Shaping a nanobody against a CDC48 N-terminal subdomain

An aspartate on a surface loop stood out in the target site, offering hydrogen bonds through both its backbone and its carboxylate. The target was a CDC48 N-terminal subdomain-containing protein from flowering plants (Mesangiospermae), and the binder was a nanobody. All structures and binding effects described here came from computation, not measurement.

Target sequence: MANQAESFDSKGTKHDFNTVILERKKAPNRLIVDEAINGDNSVVTLHPETMEKLQLFRGDTILIKGKKRKDTIYIALADDTCDEAKIRMNKVVRSNLRVRLGDVVSVH

Starting nanobody, numbered sequentially along the chain: QVQLQESGGGLVQPGGSLRLSCAASGFTFYLATTGWFRQAPGKEREFVAASISIYGKTNYADSVKGRFTISTDNAKNTVYLQMNSLNSGDTAVYYCAATLVIISGMDDPSKYDYWGQGTQVTVSS

Predicted complex (target, then binder):
């Protein structure tokens, strides 16, 4: 526990908890799961800026890696109601990826 | 290249009905936010109705709620505007608009990338 880089609270290190959180927030393919309005179970949505950073076009298929080694392919659409750090997915998609609201997934 | 084509406009008496159609080439309405706007002579273009097809979400201007219905036929890649109980205030050129973004301001014409040429609807006695 004391040896985790995230546990270093000293301002003099690059591995304090705030630095680690900021570094994860700067990884554009790691996104926080947010709720989607009822919709197609094969679709996820991302902010247009995130789509651009990931070099995705509207309607592209993407691989999403969730928890417990679950991954599958979804259609990505741009959504200006979605926060840049987040990805919207409905309950069926969340269940397939074994994730809950607030969890982090990676987009590939 | 995206193209939108409206049809179904015409002359109708008050209380009557029309169904407008908007056909698309170069993209699919299933993945789109689609809107209908209208402009009467000498007036600014105004929002009528919009939908986000994949969510089944719709939005209507107050002046048309309960009388107009927007719908999408994904097999025909066509959006419809069913207009019932028409009155003289509905006389205008009706425009179909679309964007491949799920947008929060569906009533904002600046959010739509593609526009049709318009179809005239005239309500007169």
């Amino acid at each position: 526990m004391a040896n985790q880089a995230e546990s270093f609270d000293s301002k003099g290190t690059k591995h304090d908890f705030n630095t680690v959180i900021l570094e994860r927030k700067k990884a554009p393919n790691r996104l926080i799961v947010d709720e989607a309005i009822n919709g197609d179970n094969s679709v996820v949505t991302l902010h247009p800026e995130t789509m651009e950073k990931l070099q995705l076009f509207r309607g592209d298929t993407i691989l999403i890696k969730g928890k417990k080694r679950k991954d599958t392919i979804y259609i990505a659409l741009a959504d200006d109601t979605c926060d840049e750090a987040k990805i919207r997915m409905n309950k069926v998609v969340r269940s397939n990826l074994r994730v809950r609201l607030g969890d982090v997934v990676s987009v590939h | 290249q995206v193209q939108l084509q409206e049809s179904g406009g015409g002359l109708v008496q008050p209380g009557g009905s029309l169904r407008l159609s908007c056909a698309a080439s170069g993209f699919t309405f299933y993945l789109a936010t689609t809107g209908w706007f209208r402009q009467a002579p000498g007036k600014e273009r105004e929002f009528v109705a919009a939908s986000i097809s994949i969510y089944g979400k719709t939005n209507y201007a107050d002046s048309v709620k309960g009388r107009f219905t927007i719908s999408t036929d994904n097999a025909k890649n066509t959006v419809y505007l069913q207009m019932n109980s028409l009155n003289s205030g509905d006389t205008a050129v009706y425009y179909c608009a679309a964007t491949l973004v799920i947008i929060s301001g569906m009533d904002d014409p600046s959010k739509y990338d593609y526009w049709g040429q318009g179809t005239q609807v005239t309500v007169s006695s």

The binder's CDR3 loop gathered around that aspartate, D80. Binder I102 paired its backbone with target A78 and D80, while I103 packed against D80, S104 hydrogen-bonded to it and K111 formed a salt bridge with it. Each variant was compared with the best design so far, called the reference.

Introducing Y30W in CDR1 and S104P in CDR3 lowered predicted binding. Y30 had hydrogen-bonded to target D40, and S104 to target D80. The variant could not be placed reliably, but both mutations removed a hydroxyl, and proline also removed a backbone NH, plausible losses beside acidic residues.

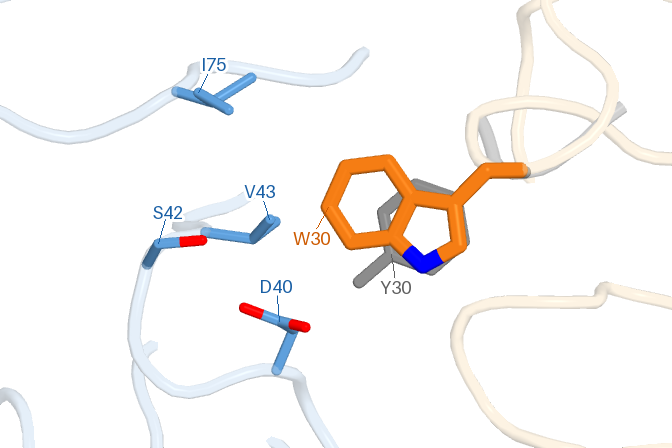
Binder Y30W near target D40, S42, V43 and I75, with the old side chain gray, the new one orange and target residues blue. Here and below, any dashes link polar atoms that lie close in one sampled model; the description keeps to bonds found in a majority of the models.

The computed effect of Y55S in CDR2 with I103K in CDR3 was unfavorable. Y55 had rested against target I37 and G39, and I103 against D80. No dependable arrangement emerged, so lost packing was only a possible cause. Adding a positive charge near D80 did not rescue the pair.

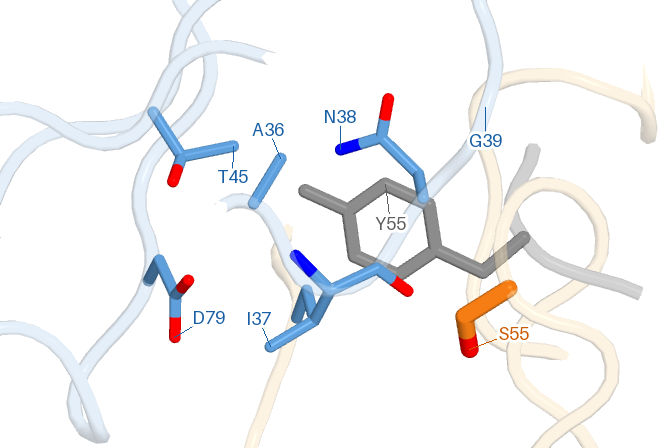
Binder Y55S near target I37, N38, G39 and D79.

T34V in CDR1 with I54F in CDR2 was a predicted regression from the reference. T34 had made no lasting contact, and I54 only grazed target N38, G39, D40, V43 and L77. A phenyl ring may have fitted poorly there, although the modelled complex was too uncertain to show it.

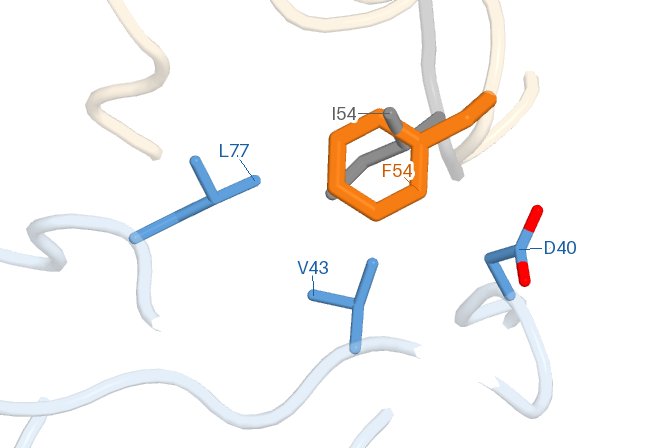
Binder I54F near target D40, V43 and L77.

When the binder carried Y30Q with the CDR3 mutations V101T and D113L, its expected affinity fell. Y30 had bonded to target D40, V101 had packed against R58 and A78, and D113 had brushed R58. Without a trustworthy new structure, the loss could not be traced to any one change.

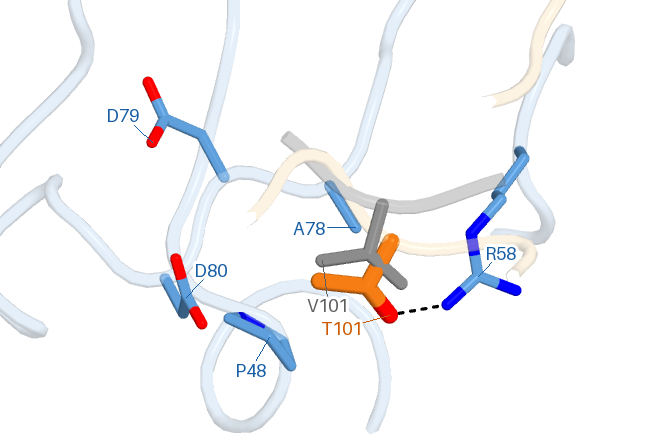
Binder V101T near target R58, A78 and D80.

Introducing Y55H and I102T weakened predicted binding. Both mutations put smaller, more polar side chains where the originals had packed, Y55 against target I37 and G39, and I102 against D79. Reduced packing may have been responsible, but the new contacts were unresolved.

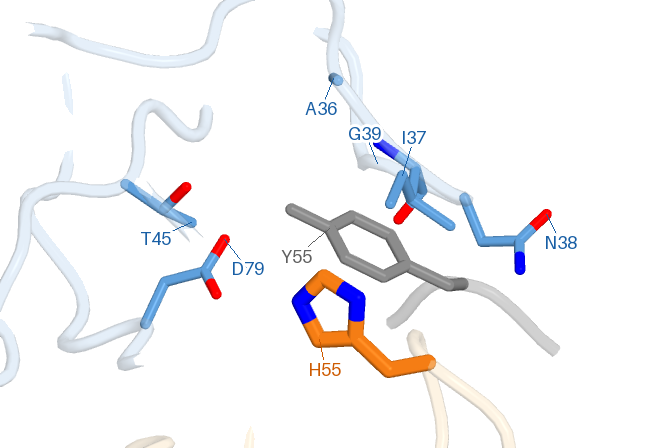
Binder Y55H near target I37, N38, G39 and D79.

The modelled effect of I54Y with I102T was unfavorable. Tyrosine added bulk where I54 had skimmed target D40 and its neighbors, while threonine offered less nonpolar surface to target D79. The binder found no convincing position, leaving the two contributions unclear.

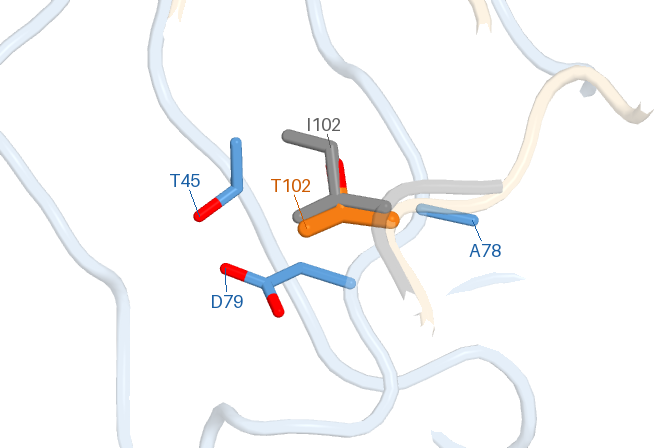
Binder I102T near target T45, A78 and D79.

L31Y in CDR1 with I102M was a large predicted improvement on the reference. Y31 kept the leucine's contact with target L77 and also reached I75. M102 preserved the backbone bonds to A78 and D80 and the packing against D79, and added L77. Binder Y55 left target G39 and gained packing and a hydrogen bond at D79. Together, the longer side chains probably covered the target's hydrophobic strand more fully. This variant became the reference.

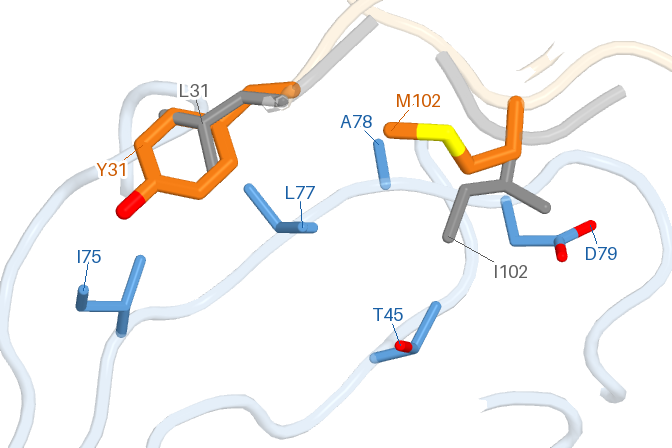
Binder I102M and L31Y near target I75, L77, A78 and D79.

With Y30T, I54F and I103Y in the binder, expected affinity fell sharply. In the reference, Y30 bonded to target D40, I54 packed against N38, D40 and V43, and I103 lightly touched D80. The new rings may have crowded the interface, but no reliable structure was available to check this.

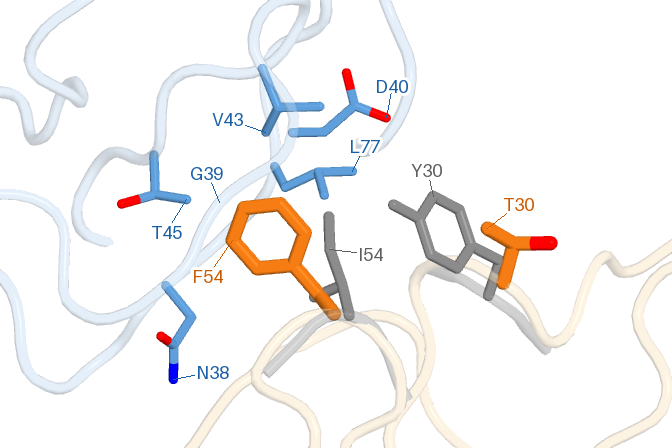
Binder I54F and Y30T near target N38, D40, V43 and L77.

Introducing L100F and S104G in CDR3 greatly lowered predicted binding. L100 had lain against target R58, and S104 had bonded to D80 through backbone and side chain. The variant's placement was uncertain. A rigid ring beside R58, a missing hydroxyl or a looser loop could each have contributed.

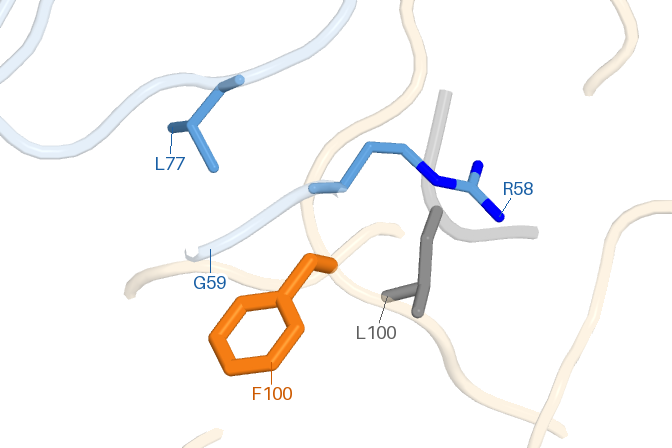
Binder L100F near target R58, G59 and L77.

The computed effect of I54L, V101T and G105K was favorable. T101, similar in shape to valine, kept the packing against target A78 and added a hydrogen bond to R58. L54 retained target N38 and D40 but lost V43, and position 105 in CDR3 made no steady contact before or after. The salt bridge from binder K111 to target D80 disappeared. The threonine hydroxyl was a plausible source of the gain, though V101T had also appeared in an earlier losing combination. All three mutations were carried forward.

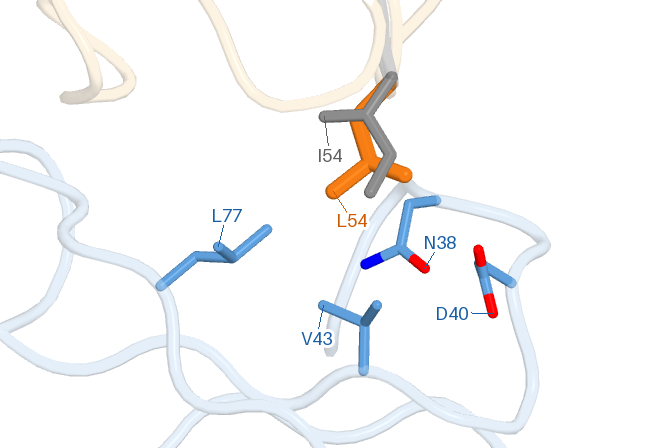
Binder I54L near target N38, D40, V43 and L77.

L100G with T101R was a predicted step back from the reference. Glycine kept the backbone bond to target R58 but lost the packing there. R101 still lay against A78, exchanging the hydrogen bond to R58 for a salt bridge with D80, while binder S104 lost its bonds to D80. The new charge pair apparently did not repay these losses.

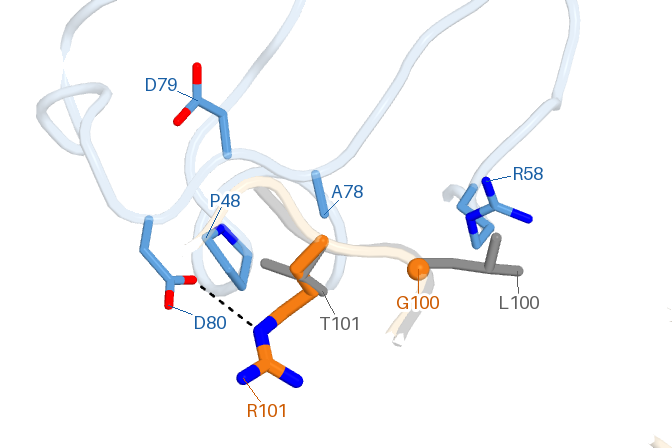
Binder T101R and L100G near target R58, A78 and D80.

When the binder carried L100I and I103F, its modelled affinity dropped steeply. I100 still packed against target R58 but lacked the backbone bond, and F103 only grazed D80, where isoleucine had packed. Binder D113 gained a salt bridge with R58. The altered shapes may have unseated CDR3, outweighing that gain.

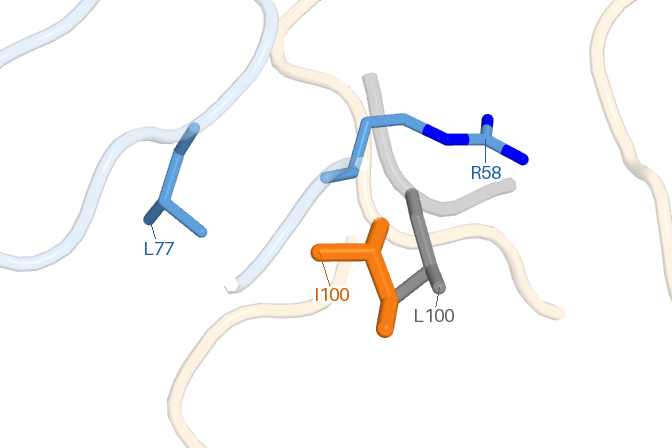
Binder L100I near target R58 and L77.

Introducing L54Y, Y55W and L100Y reduced predicted binding by a wide margin. Y54 kept target D40 and exchanged N38 for V43 and L77. W55 packed against N38 and gained a backbone bond to it, but gave up I37 and D79, including the hydrogen bond to D79. Y100 still touched target R58, yet neither it nor T101 hydrogen-bonded there, and binder Y30 stopped packing against D40. The larger rings seemed to disrupt well-placed polar contacts.

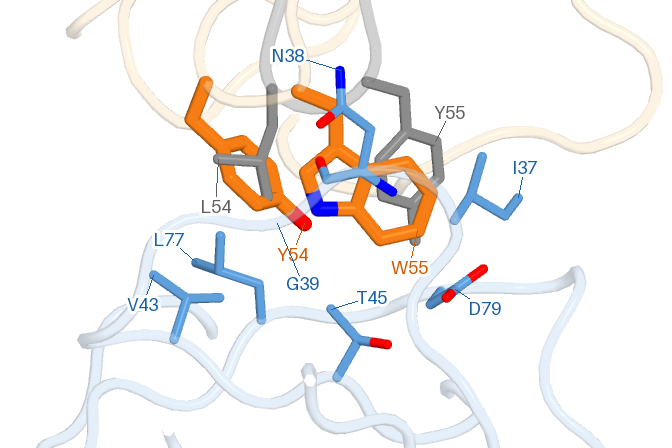
Binder Y55W and L54Y near target N38, V43, L77 and D79.

The predicted effect of F29A in CDR1 with L100V was favorable. Neither residue at position 29 made steady contact, and V100 held target R58 as leucine had, by packing and a backbone bond. The direct contacts therefore did not explain the gain. Elsewhere, binder Y31 gained a hydrogen bond to target D40 as Y30 let go of it, L54 reached V43, and Y55 bonded to T45. The smaller side chains may have let the loops settle differently, and the variant became the reference.

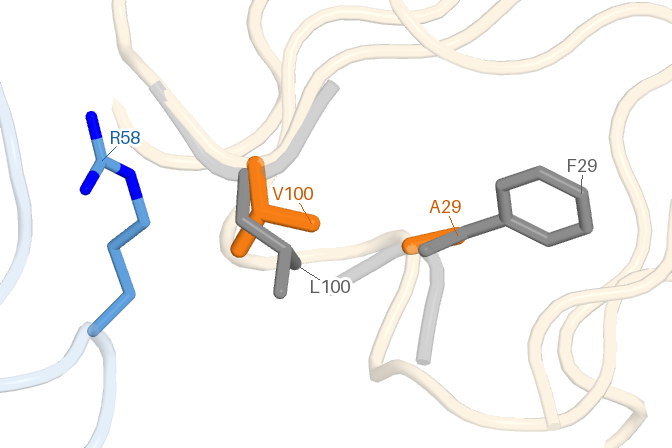
Binder L100V and F29A, shown with target R58.

Y55N with M102T brought essentially no predicted change, and the reference was kept. N55 lost the tyrosine's contacts with target T45, D79 and R88, but retained N38 and bonded to the backbone of I37. T102 traded L77 for I37 while preserving its backbone pairing. Among other shifts, binder L54 reached target L77, Y30 took back the D40 bond from Y31, and S104 lost its side-chain bond to D80. The gains apparently balanced the losses.

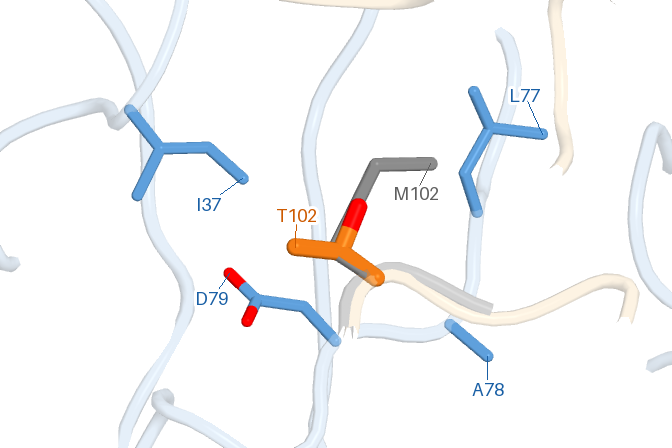
Binder M102T near target I37, L77, A78 and D79.

With Y55L and S104D in the binder, expected affinity fell far below that of the reference. L55 made only glancing contacts and lacked the tyrosine's bonds to target T45 and D79. D104 touched T81 instead of bonding to D80, plausibly because the carboxylates repelled each other, and binder I103 also stopped packing there. New backbone bonds from binder S53 and L54 to target N38 and G39 evidently did not compensate.

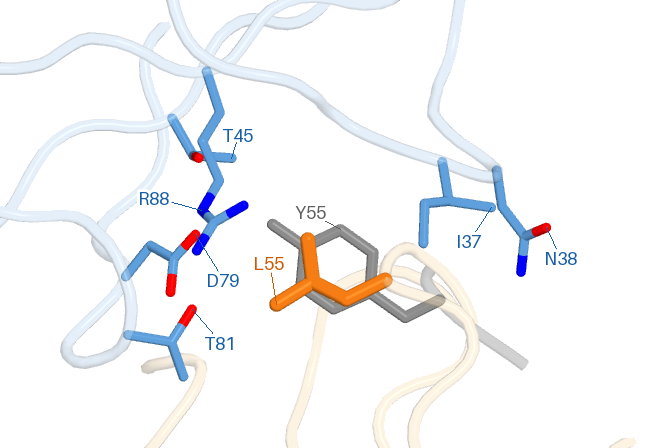
Binder Y55L near target N38, T45, D79 and R88.

The best design overall carried F29A, L31Y, I54L, L100V, V101T, I102M and G105K. It was predicted to bind far better than the starting nanobody, with a confidently modelled interface.

Final sequence: QVQLQESGGGLVQPGGSLRLSCAASGFTAYYATTGWFRQAPGKEREFVAASISLYGKTNYADSVKGRFTISTDNAKNTVYLQMNSLNSGDTAVYYCAATVTMISKMDDPSKYDYWGQGTQVTVSS

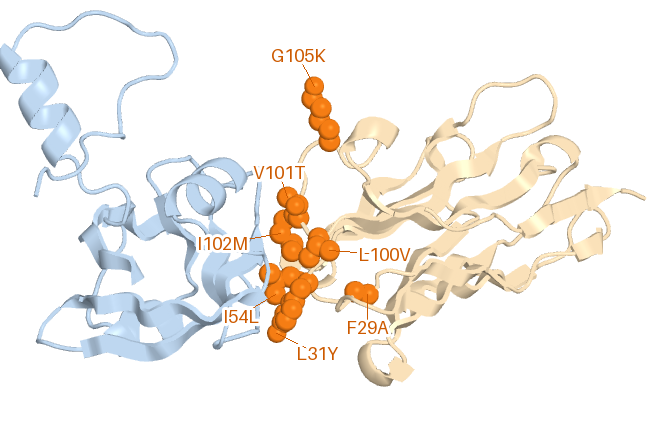
The final complex, with the target pale blue, the binder pale orange and side chains that differ from the start as orange spheres.

The predictions favored a binder whose CDR3 backbone paired with target A78 and D80 at position 102, with methionine there reaching L77, although threonine was tolerated in one combination. Target D80 was best served by isoleucine at binder position 103 and serine at 104. Target R58 suited valine or leucine at 100, with the backbone bond intact, beside a small hydrogen-bonding threonine at 101. In the other loops, the favored residues were tyrosine at 31 to span target D40, V43 and L77, an aliphatic side chain at 54, and tyrosine at 55 to bond with T45 and D79, with asparagine a possible alternative.

Every variant combined mutations, so these preferences remained inferences. With that limit, the predictions argued against aromatic rings at binder positions 54, 100 and 103, against proline, glycine or aspartate at 104, and against gaining a salt bridge at the expense of the hydrogen bonds and packing around target R58 and D80.